Mutating a minibinder against a MOSC domain protein

The target is a MOSC domain-containing protein from the Terrabacteria group.

Target sequence: MNGKLEHIHIAPSAGSPMQSLPSVEAVAGVGLTGDRYARREGFWKEDGEESRDVTLIEAEEIERLAAEAGIELGPGDSRRNLTTRGIRLNELVGKEFWIGSVLARATEVCEPCTHLVALTGKPVIKPLTHRGGLRADLLSSGRINLGDAVRVKA

Starting binder: MIEIDYGILRAYIEAVARYRLRVEVRYADTGEFVFLFSIDLTPSDTPATIMRHLKIFLEPLNKR

Computed backbone of the complex, before any changes:
């Protein structure tokens, strides 16, 4: 099953507004250029930390949140970098996948947290439980563009 | 790493960053893998708020 990239968002610092972009540079082991997570240092690697280069969410889950819980989130309000359509992100955990020409590896589901509640002012924890998106490491570098295919590396 | 029991589940919790926990969930009786997730924290989170949210995330998995 092949998905498509519908939105790209970055934030230069924690708590700052997410910025919508038509394309972004992905840097292996670092993240998305300009994003707050791309500036992470190796401090946490000594504690067994894996890279946390990029976050993704399904547009379908944002739509489901509105339809089933009455909670409206705009494209960037999820605080995730990449919004996809047509692919079940949770099924990617432990697998490598393509974001356009960029190779990534899905590490775990990214649950909603109190920070997301504070930023949105909305009670998203329960309705987004197990649906809050995916965290992935970037394994290669390249430019990611809106409309890029998102697909499992078979 | 911290291990907790929750009904039929056992959760293995590791701090992977100052403000991030990684949680691996298995069935307590068989050790079979169930789910893997992370939680981002804020400086305002306490052990109590963290446990409350962990229970929210674990409860839907607490069934066969």
């Amino acid at each position: 099953m092949n998905g498509k990239l519908e939105h790209i968002h970055i934030a230069p610092s924690a708590g700052s507004p997410m910025q919508s972009l038509p394309s972004v540079e992905a840097v292996a082991g670092v993240g998305l250029t300009g994003d707050r997570y791309a500036r992470r240092e190796g401090f946490w690697k000594e504690d067994g930390e894996e890279s946390r280069d990029v976050t993704l969410i399904e547009a379908e889950e944002i739509e489901r949140l509105a339809a089933e819980a009455g909670i409206e989130l705009g494209p960037g309000d999820s605080r995730r970098n990449l919004t996809t359509r047509g692919i079940r992100l949770n099924e990617l955990v432990g697998k490598e996948f393509w974001i356009g020409s960029v190779l990534a590896r899905a590490t775990e589901v990214c649950e909603p947290c109190t920070h997301l509640v504070a930023l949105t002012g909305k009670p998203v924890i329960k309705p987004l439980t197990h649906r809050g998106g995916l965290r992935a490491d970037l394994l290669s570098s390249g430019r990611i563009n809106l409309g890029d295919a998102v697909r499992v590396k078979a | 790493m911290i291990e907790i029991d929750y009904g039929i589940l056992r959760a293995y919790i590791e701090a992977v960053a100052r403000y991030r926990l990684r949680v691996e969930v298995r069935y307590a009786d068989t050790g079979e893998f169930v789910f893997l997730f992370s939680i981002d924290l804020t400086p305002s989170d306490t052990p109590a708020t963290i446990m409350r949210h962990l229970k929210i995330f674990l409860e839907p998995l607490n069934k066969r």

Every structure and outcome here is predicted and judged by a computed score, with nothing measured in a lab.

The first candidate makes the binder mutations L36Y and S38E, and it ranks far worse than the starting design, which remains the baseline. Both original residues lie in a strand that pairs with the target's backbone at V109, and S38 also hydrogen bonds to target R135. The mutant has no reliable pose. Larger side chains may crowd this pairing, and the glutamate could repel target E108.

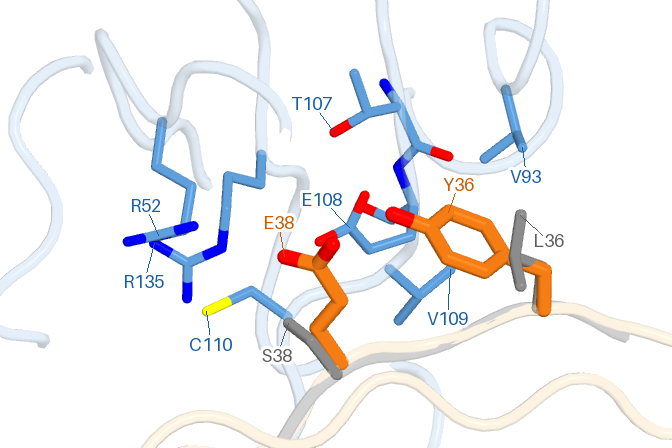
S38E and L36Y on the earlier pose near target E108, V109 and R135, with old side chains gray, new ones orange and target residues blue. Here and below, any dashes link polar atoms that lie close in one sampled model; the text follows the consensus of the predictions, so the two can differ.

D45E with L61Y also ranks much lower. The binder's loop residue D45 hydrogen bonds to target T114, and its helix residue L61 rests against target H130. Both replacements are larger and might fit poorly, but the prediction is too uncertain to show their contacts.

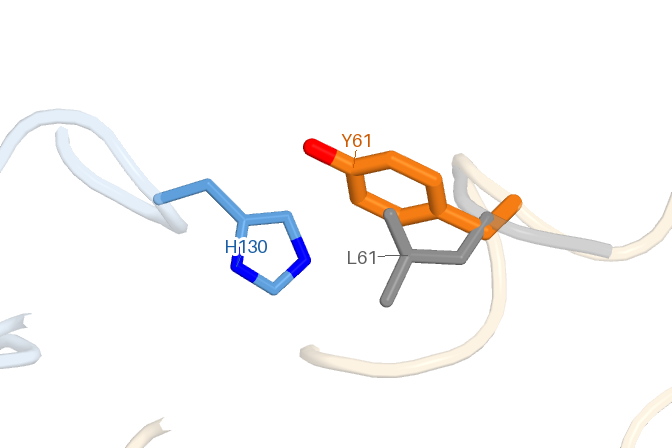
L61Y beside target H130.

R20W plus F35I is far inferior by the score. Binder R20 lies against target R135 despite their matching charges, while binder F35 covers target V109 and H130. Removing a like charge sounds helpful, yet this pair leaves no dependable pose to interpret.

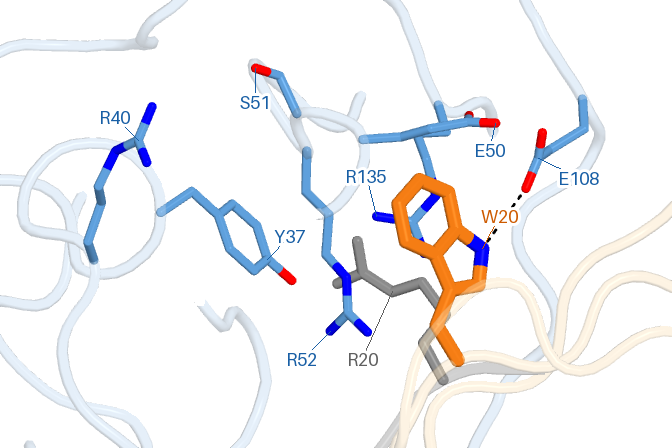
R20W near target E50, R52, E108 and R135.

With F37L and L61Q, the design ranks far lower. The ring of binder F37 sits on target V109 and E111, and L61 meets target H130. The mutant cannot be placed with confidence, perhaps because a smaller side chain and a polar one offer less nonpolar surface.

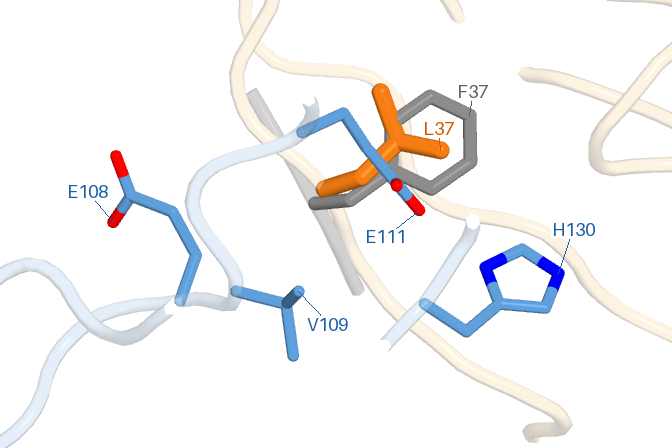
F37L on the earlier pose, with target V109, E111 and H130.

Combining R18E and F57L gives a much worse rank. Binder R18 leans on target W44. On the binder's helix, F57 fits against target E111, P112, I125 and T129, with a backbone hydrogen bond to H130. Leucine may not fill that space, though the pose is uncertain and the charge reversal could also matter.

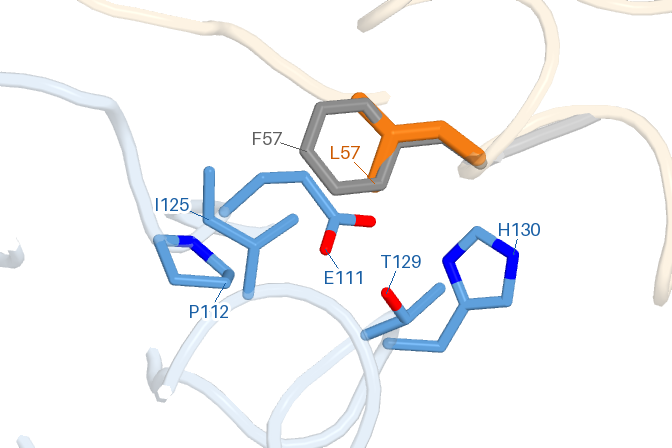
F57L among target E111, P112, I125, T129 and H130.

The candidate with V34K and H53L ranks far better and becomes the baseline. Binder position 34 makes no consistent target contact as either residue. Helix position 53 touches target T114 and I125 before and after, and leucine plausibly suits their nonpolar surfaces better than histidine, although neither mutation is tested alone. Elsewhere, binder D40 gains a salt bridge to target R52 and binder F37 reaches target H130, while binder L36 stops packing against target E108.

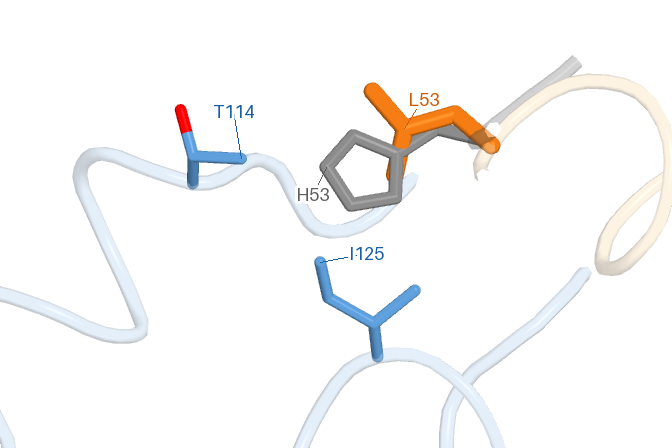
H53L next to target T114 and I125.

A17R with D45G is far inferior to this baseline. Binder A17 only grazes target E49, whereas D45 both contacts and hydrogen bonds to target T114. No convincing pose emerges. Glycine removes the side chain and can loosen a loop, a possible cause that cannot be separated from the added arginine.

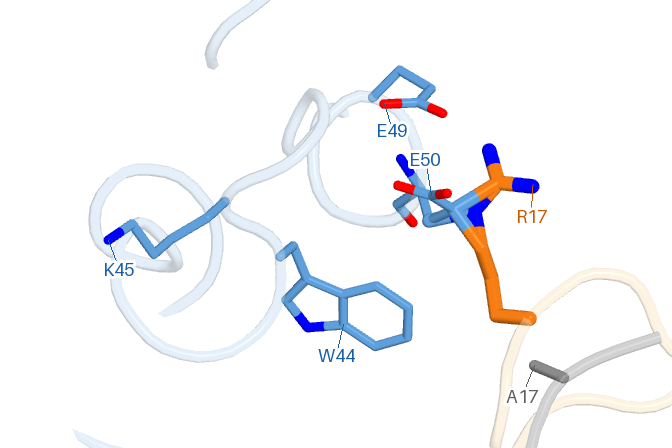
A17R near target W44, K45, E49 and E50.

R20E and L53Q together rank much worse. In the baseline, binder R20 forms a salt bridge with target E108, and L53 sits against target T114 and I125. The new contacts cannot be read reliably, but glutamate would face another acid, and glutamine would bring a polar group to a largely nonpolar spot.

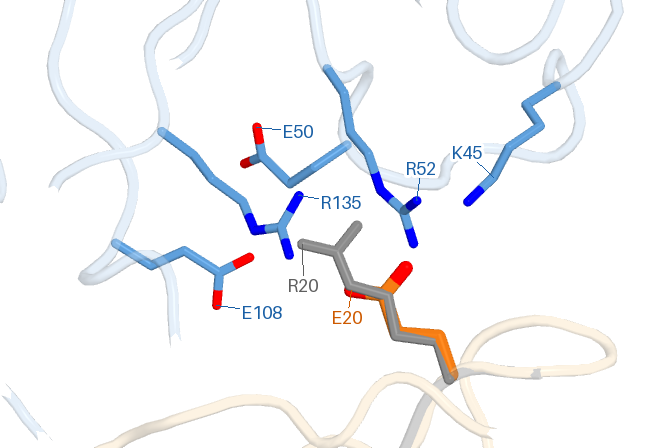
R20E on the earlier pose, near target E50, R52, E108 and R135.

A17G plus F35M ranks about the same, so the baseline stays. Binder position 17 loses its faint contact with target E49, and methionine at 35 meets target H130 as phenylalanine does. An aromatic ring therefore seems dispensable at 35.

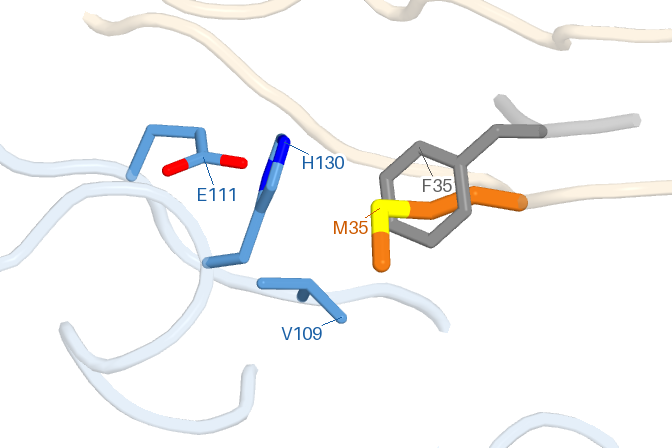
F35M with target V109, E111 and H130.

Pairing A17K with T42A leaves the rank essentially level, and neither is kept. The binder's new lysine only brushes target E49 and S51. Its loop position 42 trades packing against target H115 for a marginal contact with T114, suggesting that these edge positions have some freedom.

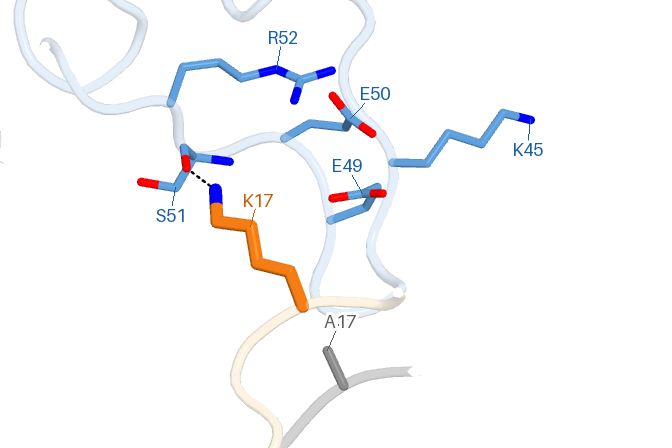
A17K near target E49, E50 and S51.

E14R with A15R ranks higher, and both join V34K and H53L in the baseline. Neither binder strand position touches the target consistently, before or after. Their neighbors gain contacts, however: binder V16 settles against target E50, A17 meets target D47, and the backbone of R18 hydrogen bonds to D47. The extra positive charge may draw this segment toward the target's acidic loop.

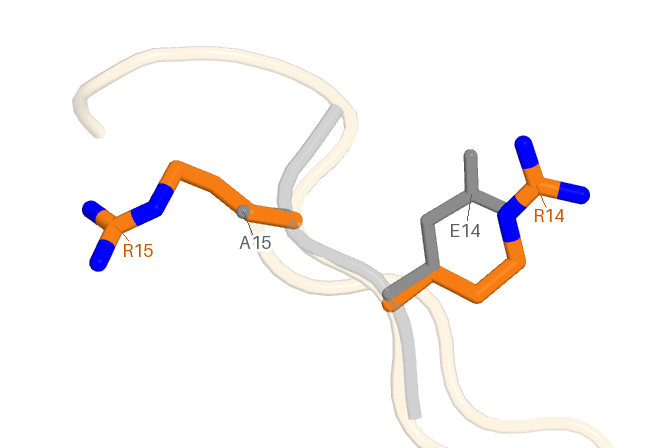
E14R and A15R, with no target residue close enough to draw.

By the score, R22Q plus I56L is far inferior. Binder R22 forms salt bridges with target E50 and E108, while glutamine hardly reaches E108. On the helix, I56 contacts target I125 and K126, but leucine keeps only I125. The recent contacts of binder V16 and A17 disappear too. Lost charge pairing and altered helix packing could each contribute.

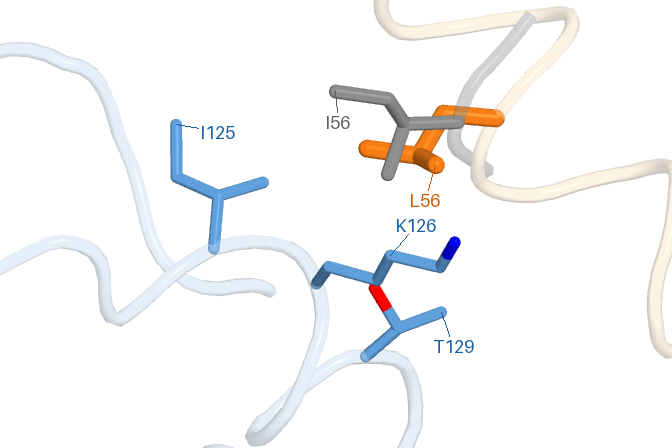
I56L beside target I125, K126 and T129.

The R20Y and F57W candidate ranks far lower. Binder R20 now makes salt bridges with target E50 and E108 and hydrogen bonds to the backbone of S51. Tyrosine hydrogen bonds to target E108 and R135 but cannot supply the charge. Tryptophan at binder position 57 keeps target E111, T129 and H130 while losing P112 and I125, so the bigger ring appears to fit less well.

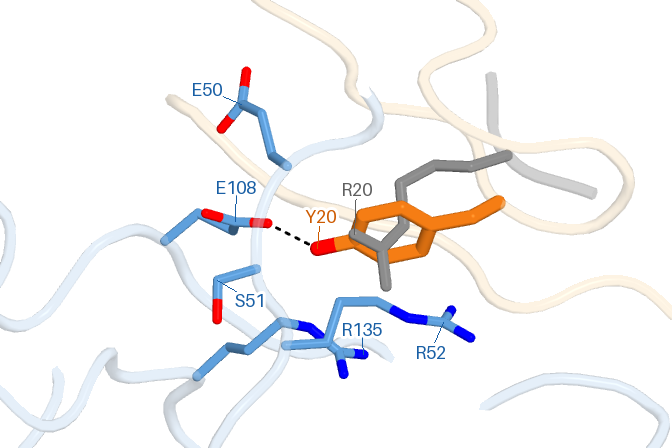
R20Y among target E50, S51, R52, E108 and R135.

Making F35Q and F57L yields a much lower rank. Binder F35 normally covers target H130, and F57 occupies the patch around target P112 and I125. The mutant's position is unresolved. Both candidates containing F57L fare badly, which casts suspicion on it, though each carries another mutation.

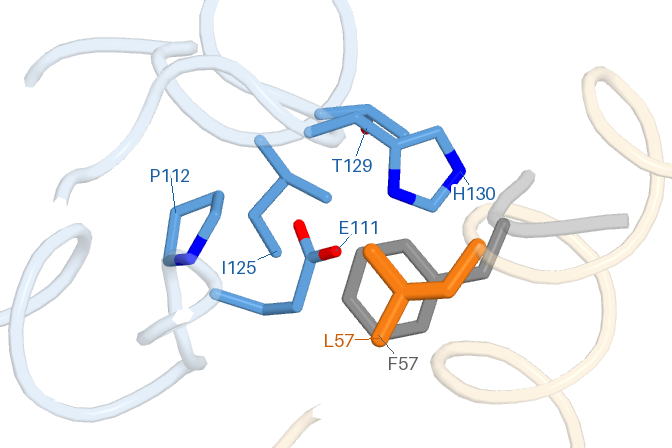
F57L with target E111, P112, I125, T129 and H130.

R20L with L41I ranks worse. Leucine at binder position 20 lies against target R52 and R135, avoiding the like-charge encounter but giving up the salt bridges to E50 and E108. Binder loop position 41 loses a slight contact with target F43. Although binder R14 picks up a salt bridge to target E50, the result suggests that the attractions of R20 outweigh its repulsions.

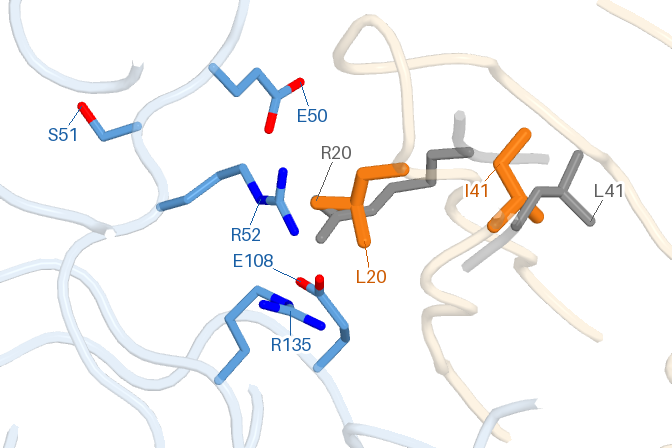
R20L and L41I, with target E50, R52, E108 and R135.

Y19I plus L61F ranks far worse. Binder Y19 nestles against target F43, W44 and D47, with a backbone hydrogen bond to D47, whereas isoleucine retains only W44. Position 61 still touches target H130 as phenylalanine. The pose shifts, and binder V16 and R20 stop packing against target E50. Losing the tyrosine's broad surface may unseat this region, or the bulkier helix residue may move the binder.

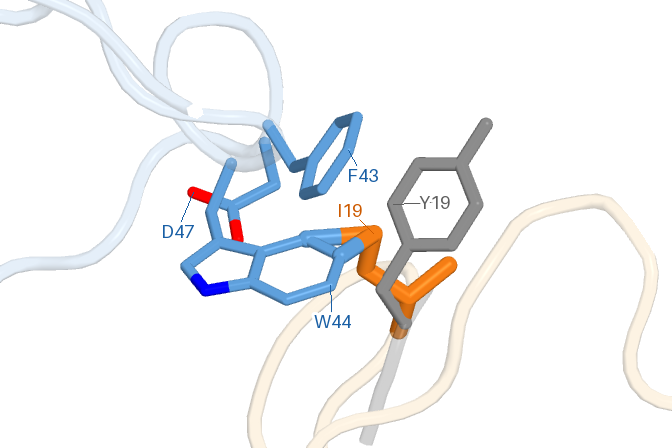
Y19I beside target F43, W44 and D47.

The best design overall carries E14R, A15R, V34K and H53L. It ranks far better than the start, and its interface is confidently predicted.

Final binder: MIEIDYGILRAYIRRVARYRLRVEVRYADTGEFKFLFSIDLTPSDTPATIMRLLKIFLEPLNKR

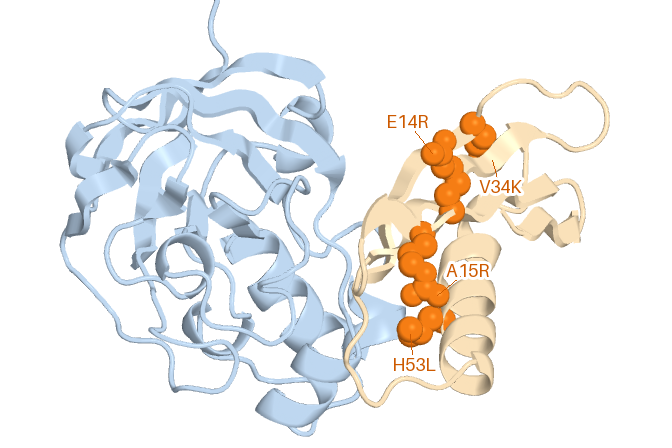
The final complex, with the target pale blue, the binder pale orange and the side chains that differ from the start as orange spheres.

Since every mutation comes paired, the preferences at single positions are inferences. On the binder's helix, the predictions favor well-fitted nonpolar side chains: leucine at 53, isoleucine at 56 and phenylalanine at 57 around target I125, and leucine at 61 against target H130. Along the adjoining strand, they favor keeping F37 over target E111 and H130, a small polar S38 near target E108, and an acidic D40 facing target R135. Binder D45 supplies a hydrogen bond to target T114.

Toward the target's acidic D47, E50 and E108, the predictions favor positive charge, with binder R20 and R22 making salt bridges and arginines nearby at 14 and 15. An aromatic Y19 covers target F43 and W44. There is room for glycine or lysine at binder position 17, methionine at 35 and alanine at 42. The predictions argue against removing the charge at 20 or 22, resizing F57 or Y19, crowding the strand at 36 and 38, or putting glutamine at the nonpolar contact positions.